Student: Which surface of the target, an antibiotic biosynthesis monooxygenase from Rhodobacterales, does this antibody Fv cover?

The target sequence is: MYARITPYKMKPGSKDAAMKIMDKLKDQIMALPGQHSFLNVLDDKAGSGYVVSTTELSETSPETAEKIKGLWANFASYIEGQPQAHSFEVLADWKR

The starting design is: VH: EVQLVESGGGLIQPGGSLRLSCAASGLTFSNYDMSWVRQAPGKGLEWVSVLYTGGITNYAGSVKGRFTISRDNSKNTLYLQMNSLRAEDTAVYYCAREGWFNIFDVWGQGTTVTVSS VL: DIQMTQSPSSLSASVGDRVTITCRASQSVPDYANWYQQKPGKAPKLLIYATKNLQSGVPSRFSGSGSGTDFTLTISSLQPEDFATYYCQQVGSDGVRTFGPGTKVDIK

Modelled complex:
């Protein structure tokens, strides 16, 4: 199990608009090859957020990487700068 | 200032081969996805190929199996090896840097390939 | 592959006119489009990315809008330097980058 973690910075006042777009994209996000889980967290006062996506695949194909870039483009008016993902191996994933 | 300069175009017969080069200054190729985009005389833009920063490649269906994109990081140079050329490959070939959100934000001035019997 | 069309294929307009160019994609994903300007003998230039964001240095008379399969580039008051060909562009789920066929804007 692998994780792709993407820090991002939300423009002030953009939370509600970004959430509406994210809701429209849910099926496309969860249809990504190997996609296991998706968590998006935001400190709205600071505008700092993280997307944590877990996948069964150790590598992201070029096609999947393009889909992910395209999904982020829907948020271009609501985020600052270009988000860059970092890849991790999941060592533990405990849920109640 | 970022600059991209293409070279290697010319006149070739159908079935022939050419290798295009794109020399970069003001950027490190290994940090950017790089593409070739072509434009036939009097026609629109057509994407040809991309080389991702990780070394993986993708191709337009019209050139897949005939063209190979590559780079030499020590020379900061992108290449397009074109084999089995056809008349429809006649175009100006642009080297382009891909920015975020799937955009072509830096372009070279192009090199002309003419495939004629 | 995404199939893209542009309308009109060409138009004639006068300086000061409002010009609207449309782009239609065969698929609703991706839900954005980029726009490029190209003058004769020159490389294309990025105008608008992610539907509505102006690239640095692009005059505010240019604007973009749209969603789903339909996207629009608008020039609010056409200037002499705006006579060019305009292309929309997307990247499909297969990673293929697709341009529209272009719209030529000529002086009337």
């Amino acid at each position: 199990m692998y994780a792709r973690i993407t820090p991002y910075k939300m423009k002030p006042g953009s939370k509600d608009a970004a959430m509406k777009i994210m809701d429209k994209l849910k099926d496309q996000i969860m249809a990504l090859p190997g996609q296991h889980s998706f968590l998006n967290v935001l400190d709205d006062k600071a505008g700092s957020g993280y997307v944590v996506s877990t996948t069964e695949l150790s590598e992201t194909s070029p096609e999947t990487a393009e889909k992910i870039k395209g999904l982020w483009a829907n948020f271009a008016s609501y985020i600052e700068g270009q988000p860059q993902a970092h890849s991790f191996e999941v060592l533990a994933d405990w849920k109640r | 200032e970022v600059q991209l300069v293409e070279s290697g175009g010319g006149l070739i017969q159908p079935g022939g081969s050419l290798r295009l080069s794109c020399a970069a200054s003001g950027l490190t190729f290994s940090n950017y996805d790089m593409s070739w985009v072509r434009q036939a005389p009097g026609k629109g833009l057509e994407w040809v190929s991309v080389l991702y920063t990780g070394g993986i490649t993708n191709y337009a269906g019209s050139v897949k199996g005939r063209f190979t994109i590559s780079r030499d990081n020590s020379k900061n140079t992108l290449y397009l090896q074109m084999n089995s050329l056809r008349a429809e490959d006649t175009a100006v070939y642009y080297c382009a840097r891909e920015g975020w959100f799937n955009i072509f934000d830096v372009w070279g001035q192009g090199t002309t390939v003419t495939v004629s019997s | 592959d995404i199939q893209m069309t542009q309308s009109p294929s060409s138009l004639s307009a006068s300086v000061g006119d409002r010009v609207t160019i449309t782009c239609r994609a065969s698929q609703s994903v991706p839900d954005y489009a980029n726009w490029y300007q190209q003058k004769p003998g020159k490389a294309p230039k990025l105008l608008i990315y992610a539907t509505k964001n102006l690239q640095s240095g692009v005059p505010s008379r240019f604007s973009g809008s749209g969603s789903g399969t339909d996207f629009t580039l608008t020039i609010s008051s056409l200037q002499p330097e705006d006579f060019a060909t305009y292309y929309c562009q997307q990247v499909g789920s297969d990673g293929v980058r697709t341009f529209g066929p272009g719209t030529k804007v000529d002086i009337k």

Tutor: It covers a helical stretch running from Pro62 to Ser77 and reaches the loop beyond. Binder residues carry H: or L: for the heavy or light chain, target residues have no prefix, and numbering is sequential along each chain rather than by an antibody scheme. Every structure and outcome here comes from computation, not from an assay.

Student: H:Tyr52, in CDR-H2, lies against Pro62 and Glu66 and hydrogen-bonds to Glu66. If H:Tyr52Glu were the only change, would predicted binding stay the same?

Tutor: No, it would decrease, and the variant has no reliable placement on the target. Glutamate probably sacrifices the ring's packing while bringing a negative charge up to Glu66.

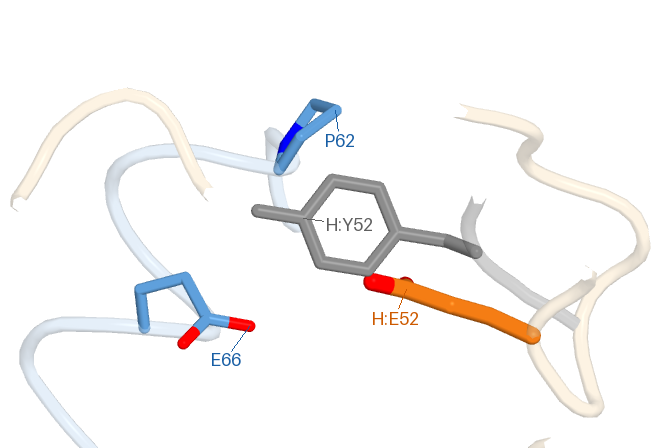
H:Tyr52Glu beside Pro62 and Glu66, with the old side chain gray, the new one orange and target residues blue. In every panel, a dashed line is a polar contact in that particular model; some don't hold up in repeat predictions, and the text doesn't count them.

Student: L:Tyr32, in CDR-L1, rests on Gly70 and Ala73. Where does L:Tyr32Pro land relative to the working design?

Tutor: Below it in the predictions, with its position on the target uncertain. Proline restricts the backbone and lacks an amide hydrogen, so it may distort this loop.

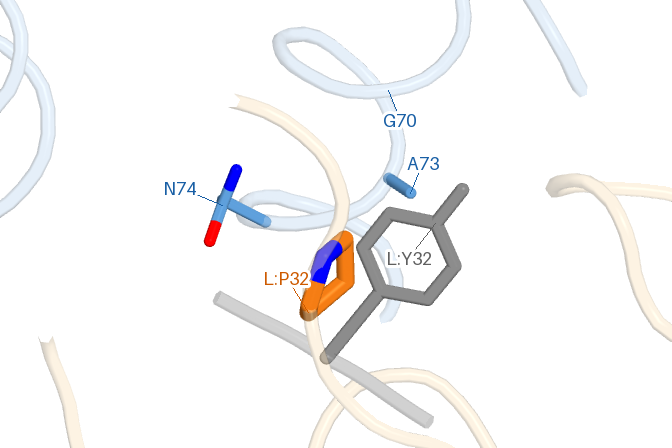
L:Tyr32Pro with Gly70, Ala73 and Asn74.

Student: H:Ile56, in CDR-H2, touches Pro62. Does H:Ile56Ser improve predicted recognition?

Tutor: No, recognition worsens, and no trustworthy arrangement of the complex emerges. Small, polar serine is likely a poor substitute for a hydrophobic side chain against the proline ring.

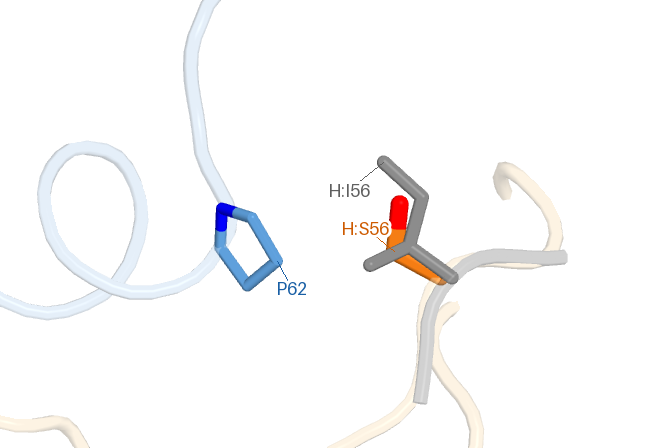
H:Ile56Ser near Pro62, with the variant overlaid on the earlier design's pose.

Student: H:Glu98, in CDR-H3, sits close to the similarly charged Glu66. Would H:Glu98Asp give me a better binder?

Tutor: Yes, a better one is predicted, and it becomes the working design. Aspartate forms a salt bridge with Lys69, and the H:Trp100 backbone gains a hydrogen bond to Gln82. Shortening the side chain by one carbon seems to trade repulsion for attraction without changing the charge.

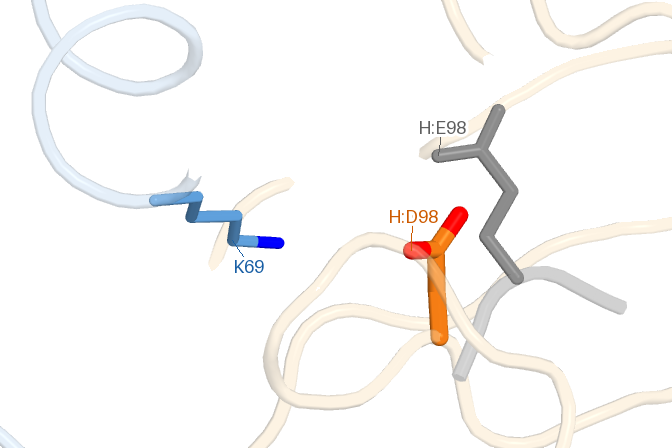
H:Glu98Asp with Lys69.

Student: L:Pro30, in CDR-L1, has no consistent contact with the target. How does binding shift, if at all, with L:Pro30Ser?

Tutor: Computed binding hardly shifts, so we keep proline. Serine finds no lasting contact either. H:Tyr52 stops packing against Glu66, apparently at little cost.

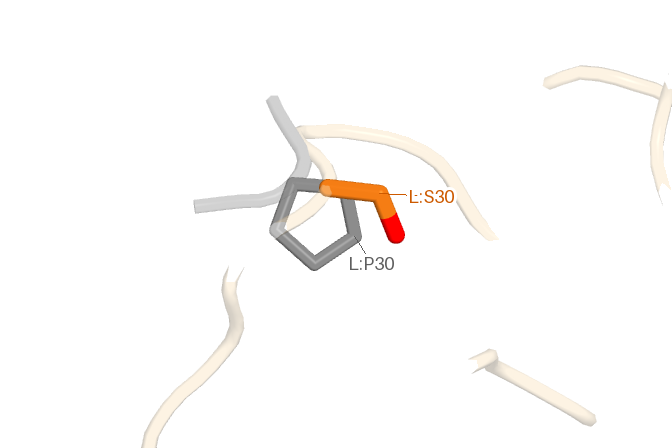
L:Pro30Ser, with no target residue near enough to draw.

Student: Back to H:Tyr52, with its packing on Pro62 and Glu66 and its hydrogen bond to Glu66. With H:Tyr52Ile alone, would binding hold steady?

Tutor: No, it is predicted to fall sharply, and the binder cannot be placed with confidence. Hydrophobicity alone appears insufficient. Neither isoleucine nor glutamate offers tyrosine's flat ring or its hydroxyl donor, though these mutations don't separate the two features.

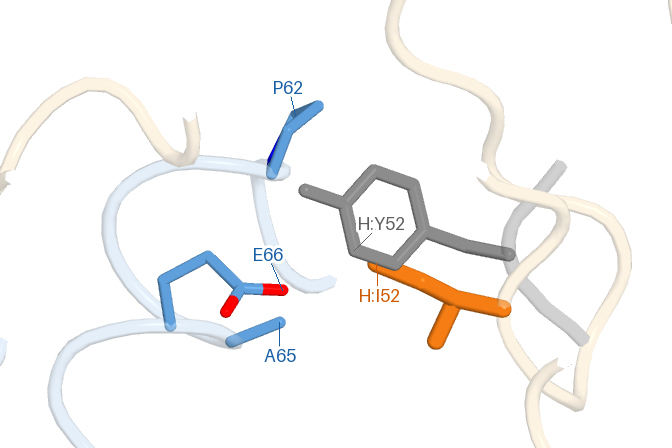
H:Tyr52Ile with Pro62, Ala65 and Glu66.

Student: H:Trp100, in CDR-H3, now contacts Trp72, Gln82 and Pro83, and its backbone hydrogen-bonds to Gln82. Where does H:Trp100Met land?

Tutor: Above the working design in the predictions, so it is carried forward. Methionine retains those contacts and adds packing against Lys69. Lys69 also gains a hydrogen bond from the H:Gly99 backbone and contact with H:Asn102. A flexible hydrophobic chain probably fits between the target's helix and loop better than a rigid double ring.

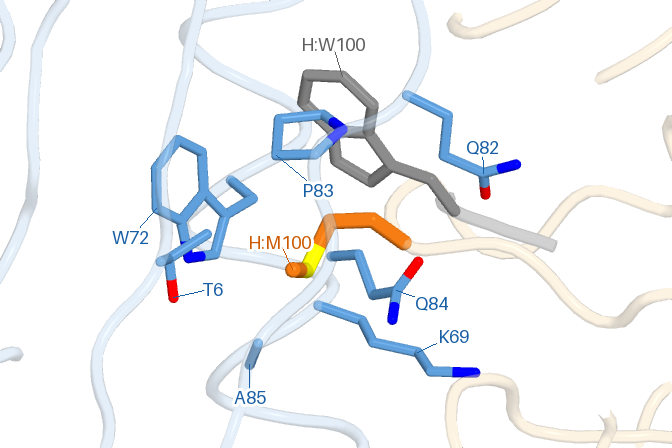
H:Trp100Met among Lys69, Trp72, Gln82, Pro83 and their neighbors.

Student: H:Gly54, in CDR-H2, makes no regular target contact. Does H:Gly54Glu improve recognition?

Tutor: No, modelled recognition worsens. Glutamate does form a salt bridge with Arg4, but H:Met100 loses its packing on Gln82. An ion pair at the rim may not repay a disturbance at the center, or the loop may need glycine's flexibility.

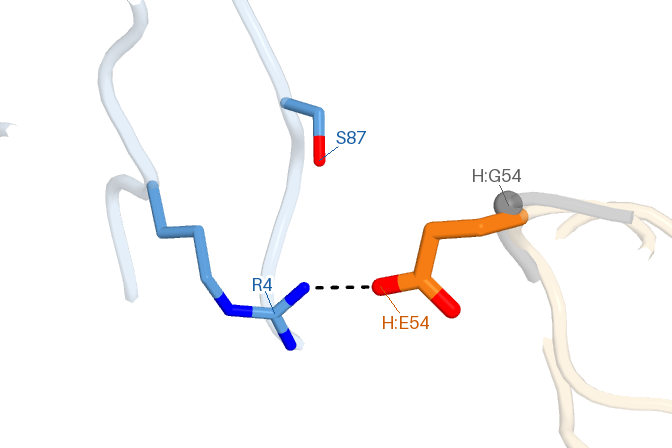
H:Gly54Glu with Arg4 and Ser87.

Student: H:Tyr32, in CDR-H1, both leans on Gln84 and hydrogen-bonds to it. Would choosing H:Tyr32Glu get me a better binder?

Tutor: No, a worse one is expected. Glutamate only grazes Gln84. It can accept hydrogen bonds, but presumably lacks the reach and broad face that tyrosine presents to the glutamine.

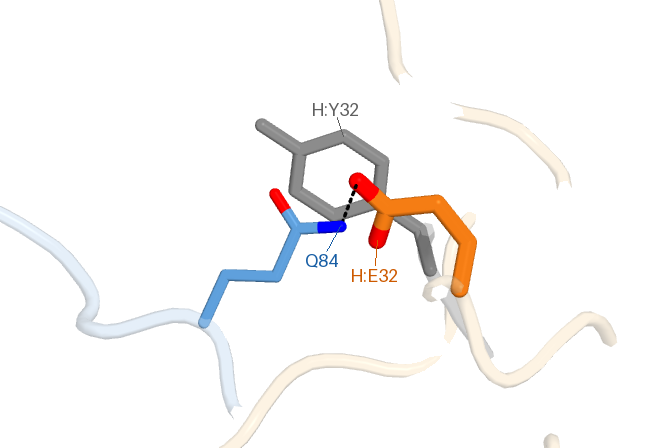
H:Tyr32Glu with Gln84.

Student: H:Asn102, in CDR-H3, lies against Lys69. Can you tell me how binding shifts with H:Asn102Phe?

Tutor: Predicted binding shifts steeply downward. The ring contacts Glu66, Lys69 and Gly70, and H:Ile56 picks up Thr60 and Ser61. However, H:Tyr52 loses its packing on Pro62, H:Met100 on Gln82, and L:Tyr49 on Ala76. That suggests a bulky nonpolar group on this charged patch pushes the binder out of position.

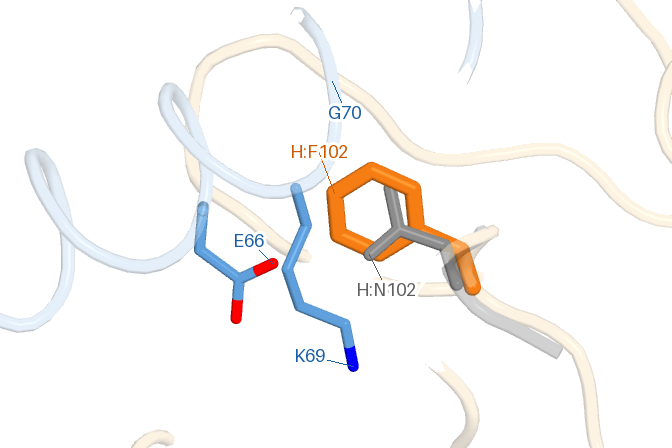
H:Asn102Phe with Glu66, Lys69 and Gly70.

Student: L:Ala50, in CDR-L2, just brushes Ala73 and Ala76. If L:Ala50Gly were the only difference, would binding remain the same?

Tutor: No, a large decrease is predicted, with no dependable docking position. Such light contacts don't explain a drop that size. Glycine may loosen the loop as well as remove a methyl group facing the helix.

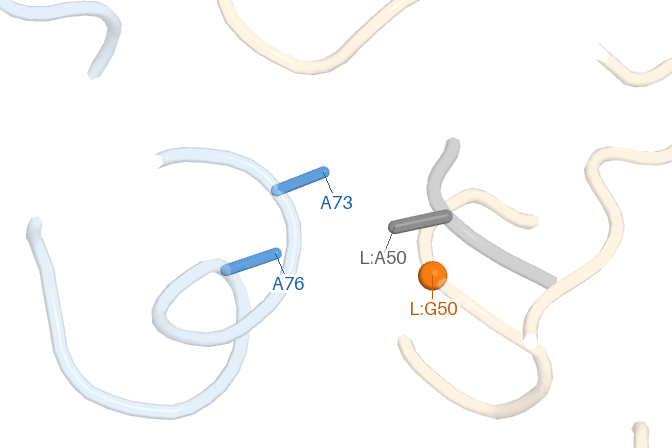
L:Ala50Gly with Ala73 and Ala76.

Student: H:Ile103, in CDR-H3, sits against Gln82. How does H:Ile103Tyr compare with the working design?

Tutor: It is predicted to land above it, and we adopt it. Tyrosine keeps the packing and adds hydrogen bonds to Gln82, involving both its own backbone and the target's. H:Asp33 gains a backbone hydrogen bond to Gln84, H:Thr53 bonds to the Ala85 backbone, and H:Tyr52 meets Lys69. In exchange, H:Asn31 loses its bond to Gln84, H:Tyr52 leaves Pro62, and the H:Asp98 salt bridge goes. A firmer hold on the target's loop seems to outweigh those losses.

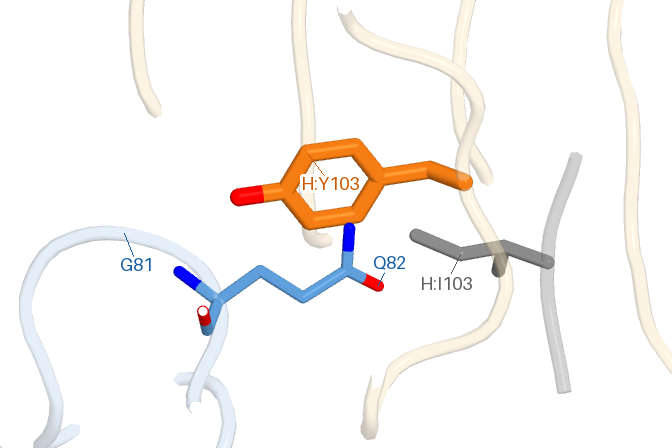
H:Ile103Tyr with Gly81 and Gln82.

Student: L:Tyr32 currently rests on Ala73. Does L:Tyr32Glu improve predicted recognition?

Tutor: No, it is essentially unaffected, so tyrosine stays. Glutamate scarcely reaches Ala73, and H:Tyr52 loses its packing on Glu66. Meanwhile H:Asn102 hydrogen-bonds to Glu66 and L:Asn53 settles against Ser77, which may compensate. The ring looks dispensable here, hinting that proline's problem is its backbone.

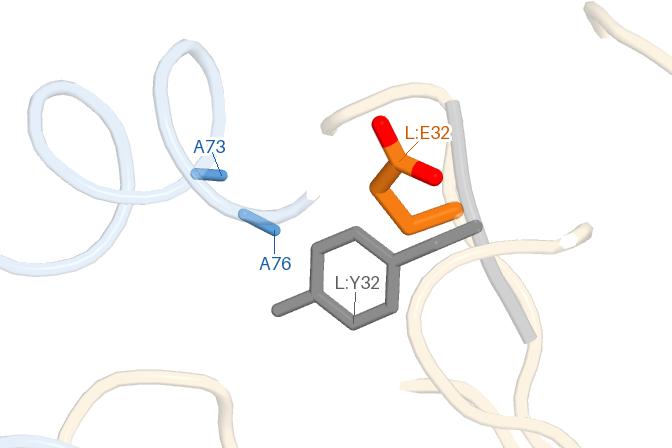
L:Tyr32Glu with Ala73 and Ala76.

Student: H:Met100 now nestles against Lys69, Trp72 and Pro83, with a backbone-to-backbone hydrogen bond to Pro83. Would H:Met100Thr make a better binder?

Tutor: No, a much worse one by prediction. Threonine still touches Trp72 and Pro83 and hydrogen-bonds to Gln82 and Pro83, but no longer packs on Lys69. H:Asn102 gains contacts with Glu66 and Lys69, while H:Asn31, H:Asp33 and H:Thr53 lose theirs with His86, Gln84 and Ala85, respectively. Threonine is probably too short and polar for a space that tryptophan can occupy and methionine suits better.

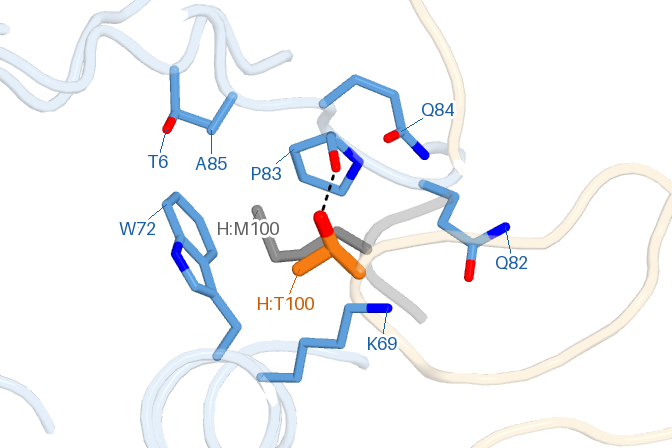
H:Met100Thr among Lys69, Trp72, Gln82, Pro83 and their neighbors.

Student: H:Tyr103 holds Gln82 through packing and hydrogen bonds. Which way, if any, does binding move with H:Tyr103Arg?

Tutor: Far downward in the predictions. Arginine hydrogen-bonds to Gln82 but loses the packing and the backbone bonds. H:Asp98 regains its salt bridge and adds a backbone bond to Lys69, and H:Tyr52 moves from Lys69 back to Pro62. H:Asn31 and H:Asp33 lose their contacts with His86 and Gln84. Both isoleucine and tyrosine pack on Gln82, so this position likely needs that close fit more than a charged donor.

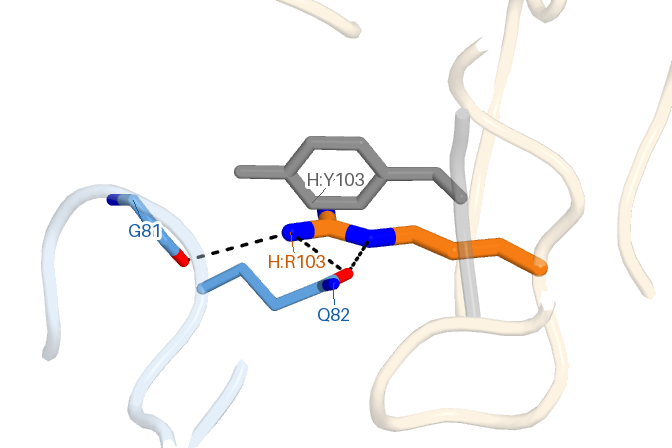
H:Tyr103Arg with Gly81 and Gln82.

Student: Returning to L:Tyr32 against Ala73, if L:Tyr32Phe were the only change, would binding stay the same?

Tutor: No, it is predicted to increase, and this becomes the working design. Phenylalanine still rests on Ala73, and H:Asn102 loses a hydrogen bond to Lys69, so the contacts don't explain the gain. Dropping an unpartnered hydroxyl might help beside a nonpolar alanine, though glutamate's neutral result argues against a strict need for hydrophobicity.

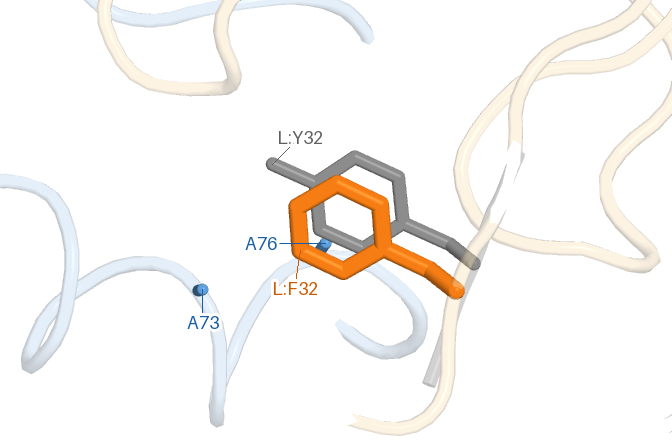
L:Tyr32Phe with Ala73 and Ala76.

Student: Which design comes out best overall?

Tutor: The one combining H:Glu98Asp, H:Trp100Met, H:Ile103Tyr and L:Tyr32Phe. It is predicted to bind far better than the starting design, and its interface is modelled with confidence.

Its sequence is: VH: EVQLVESGGGLIQPGGSLRLSCAASGLTFSNYDMSWVRQAPGKGLEWVSVLYTGGITNYAGSVKGRFTISRDNSKNTLYLQMNSLRAEDTAVYYCARDGMFNYFDVWGQGTTVTVSS VL: DIQMTQSPSSLSASVGDRVTITCRASQSVPDFANWYQQKPGKAPKLLIYATKNLQSGVPSRFSGSGSGTDFTLTISSLQPEDFATYYCQQVGSDGVRTFGPGTKVDIK

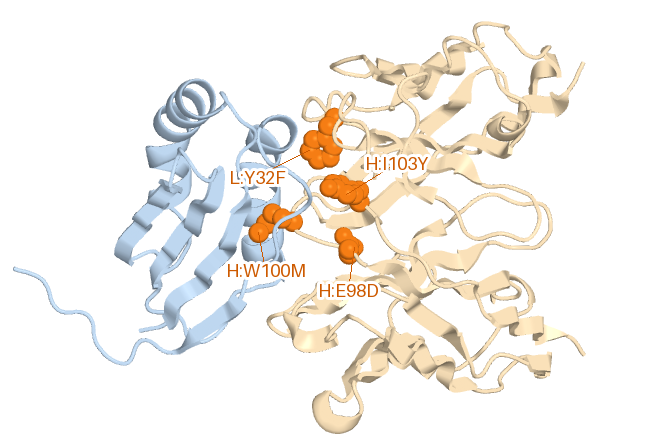
The whole final complex, with the target pale blue, the binder pale orange and side chains that differ from the start as orange spheres.

Student: So what does this target want from a binder?

Tutor: The predictions favor a CDR-H3 that spans the helix and the loop after it. That means a long, flexible hydrophobe at H:100 against Lys69, Trp72 and Pro83, and tyrosine at H:103 against Gly81 and Gln82. H:Phe101, never varied, covers Trp72, Ala73, Ala76 and Ile79. Aspartate is favored over glutamate at H:98, although it ends up bonding to Gln84 through its backbone, leaving H:Asp33 to pair with Lys69.

Around that core, the predictions favor tyrosine at H:52 for Glu66 and at H:32 for Gln84, a hydrophobic residue at H:56 for Pro62, and L:Phe32 and L:Ala50 against the helix's alanines. They disfavor glutamate at H:32, H:52 or H:54, isoleucine at H:52, small polar residues at H:56 or H:100, a bulky ring at H:102 and arginine at H:103. Proline at L:32 and glycine at L:50 also fare poorly. A new salt bridge is no guarantee of predicted gain when contacts along Gln82 to His86 are lost.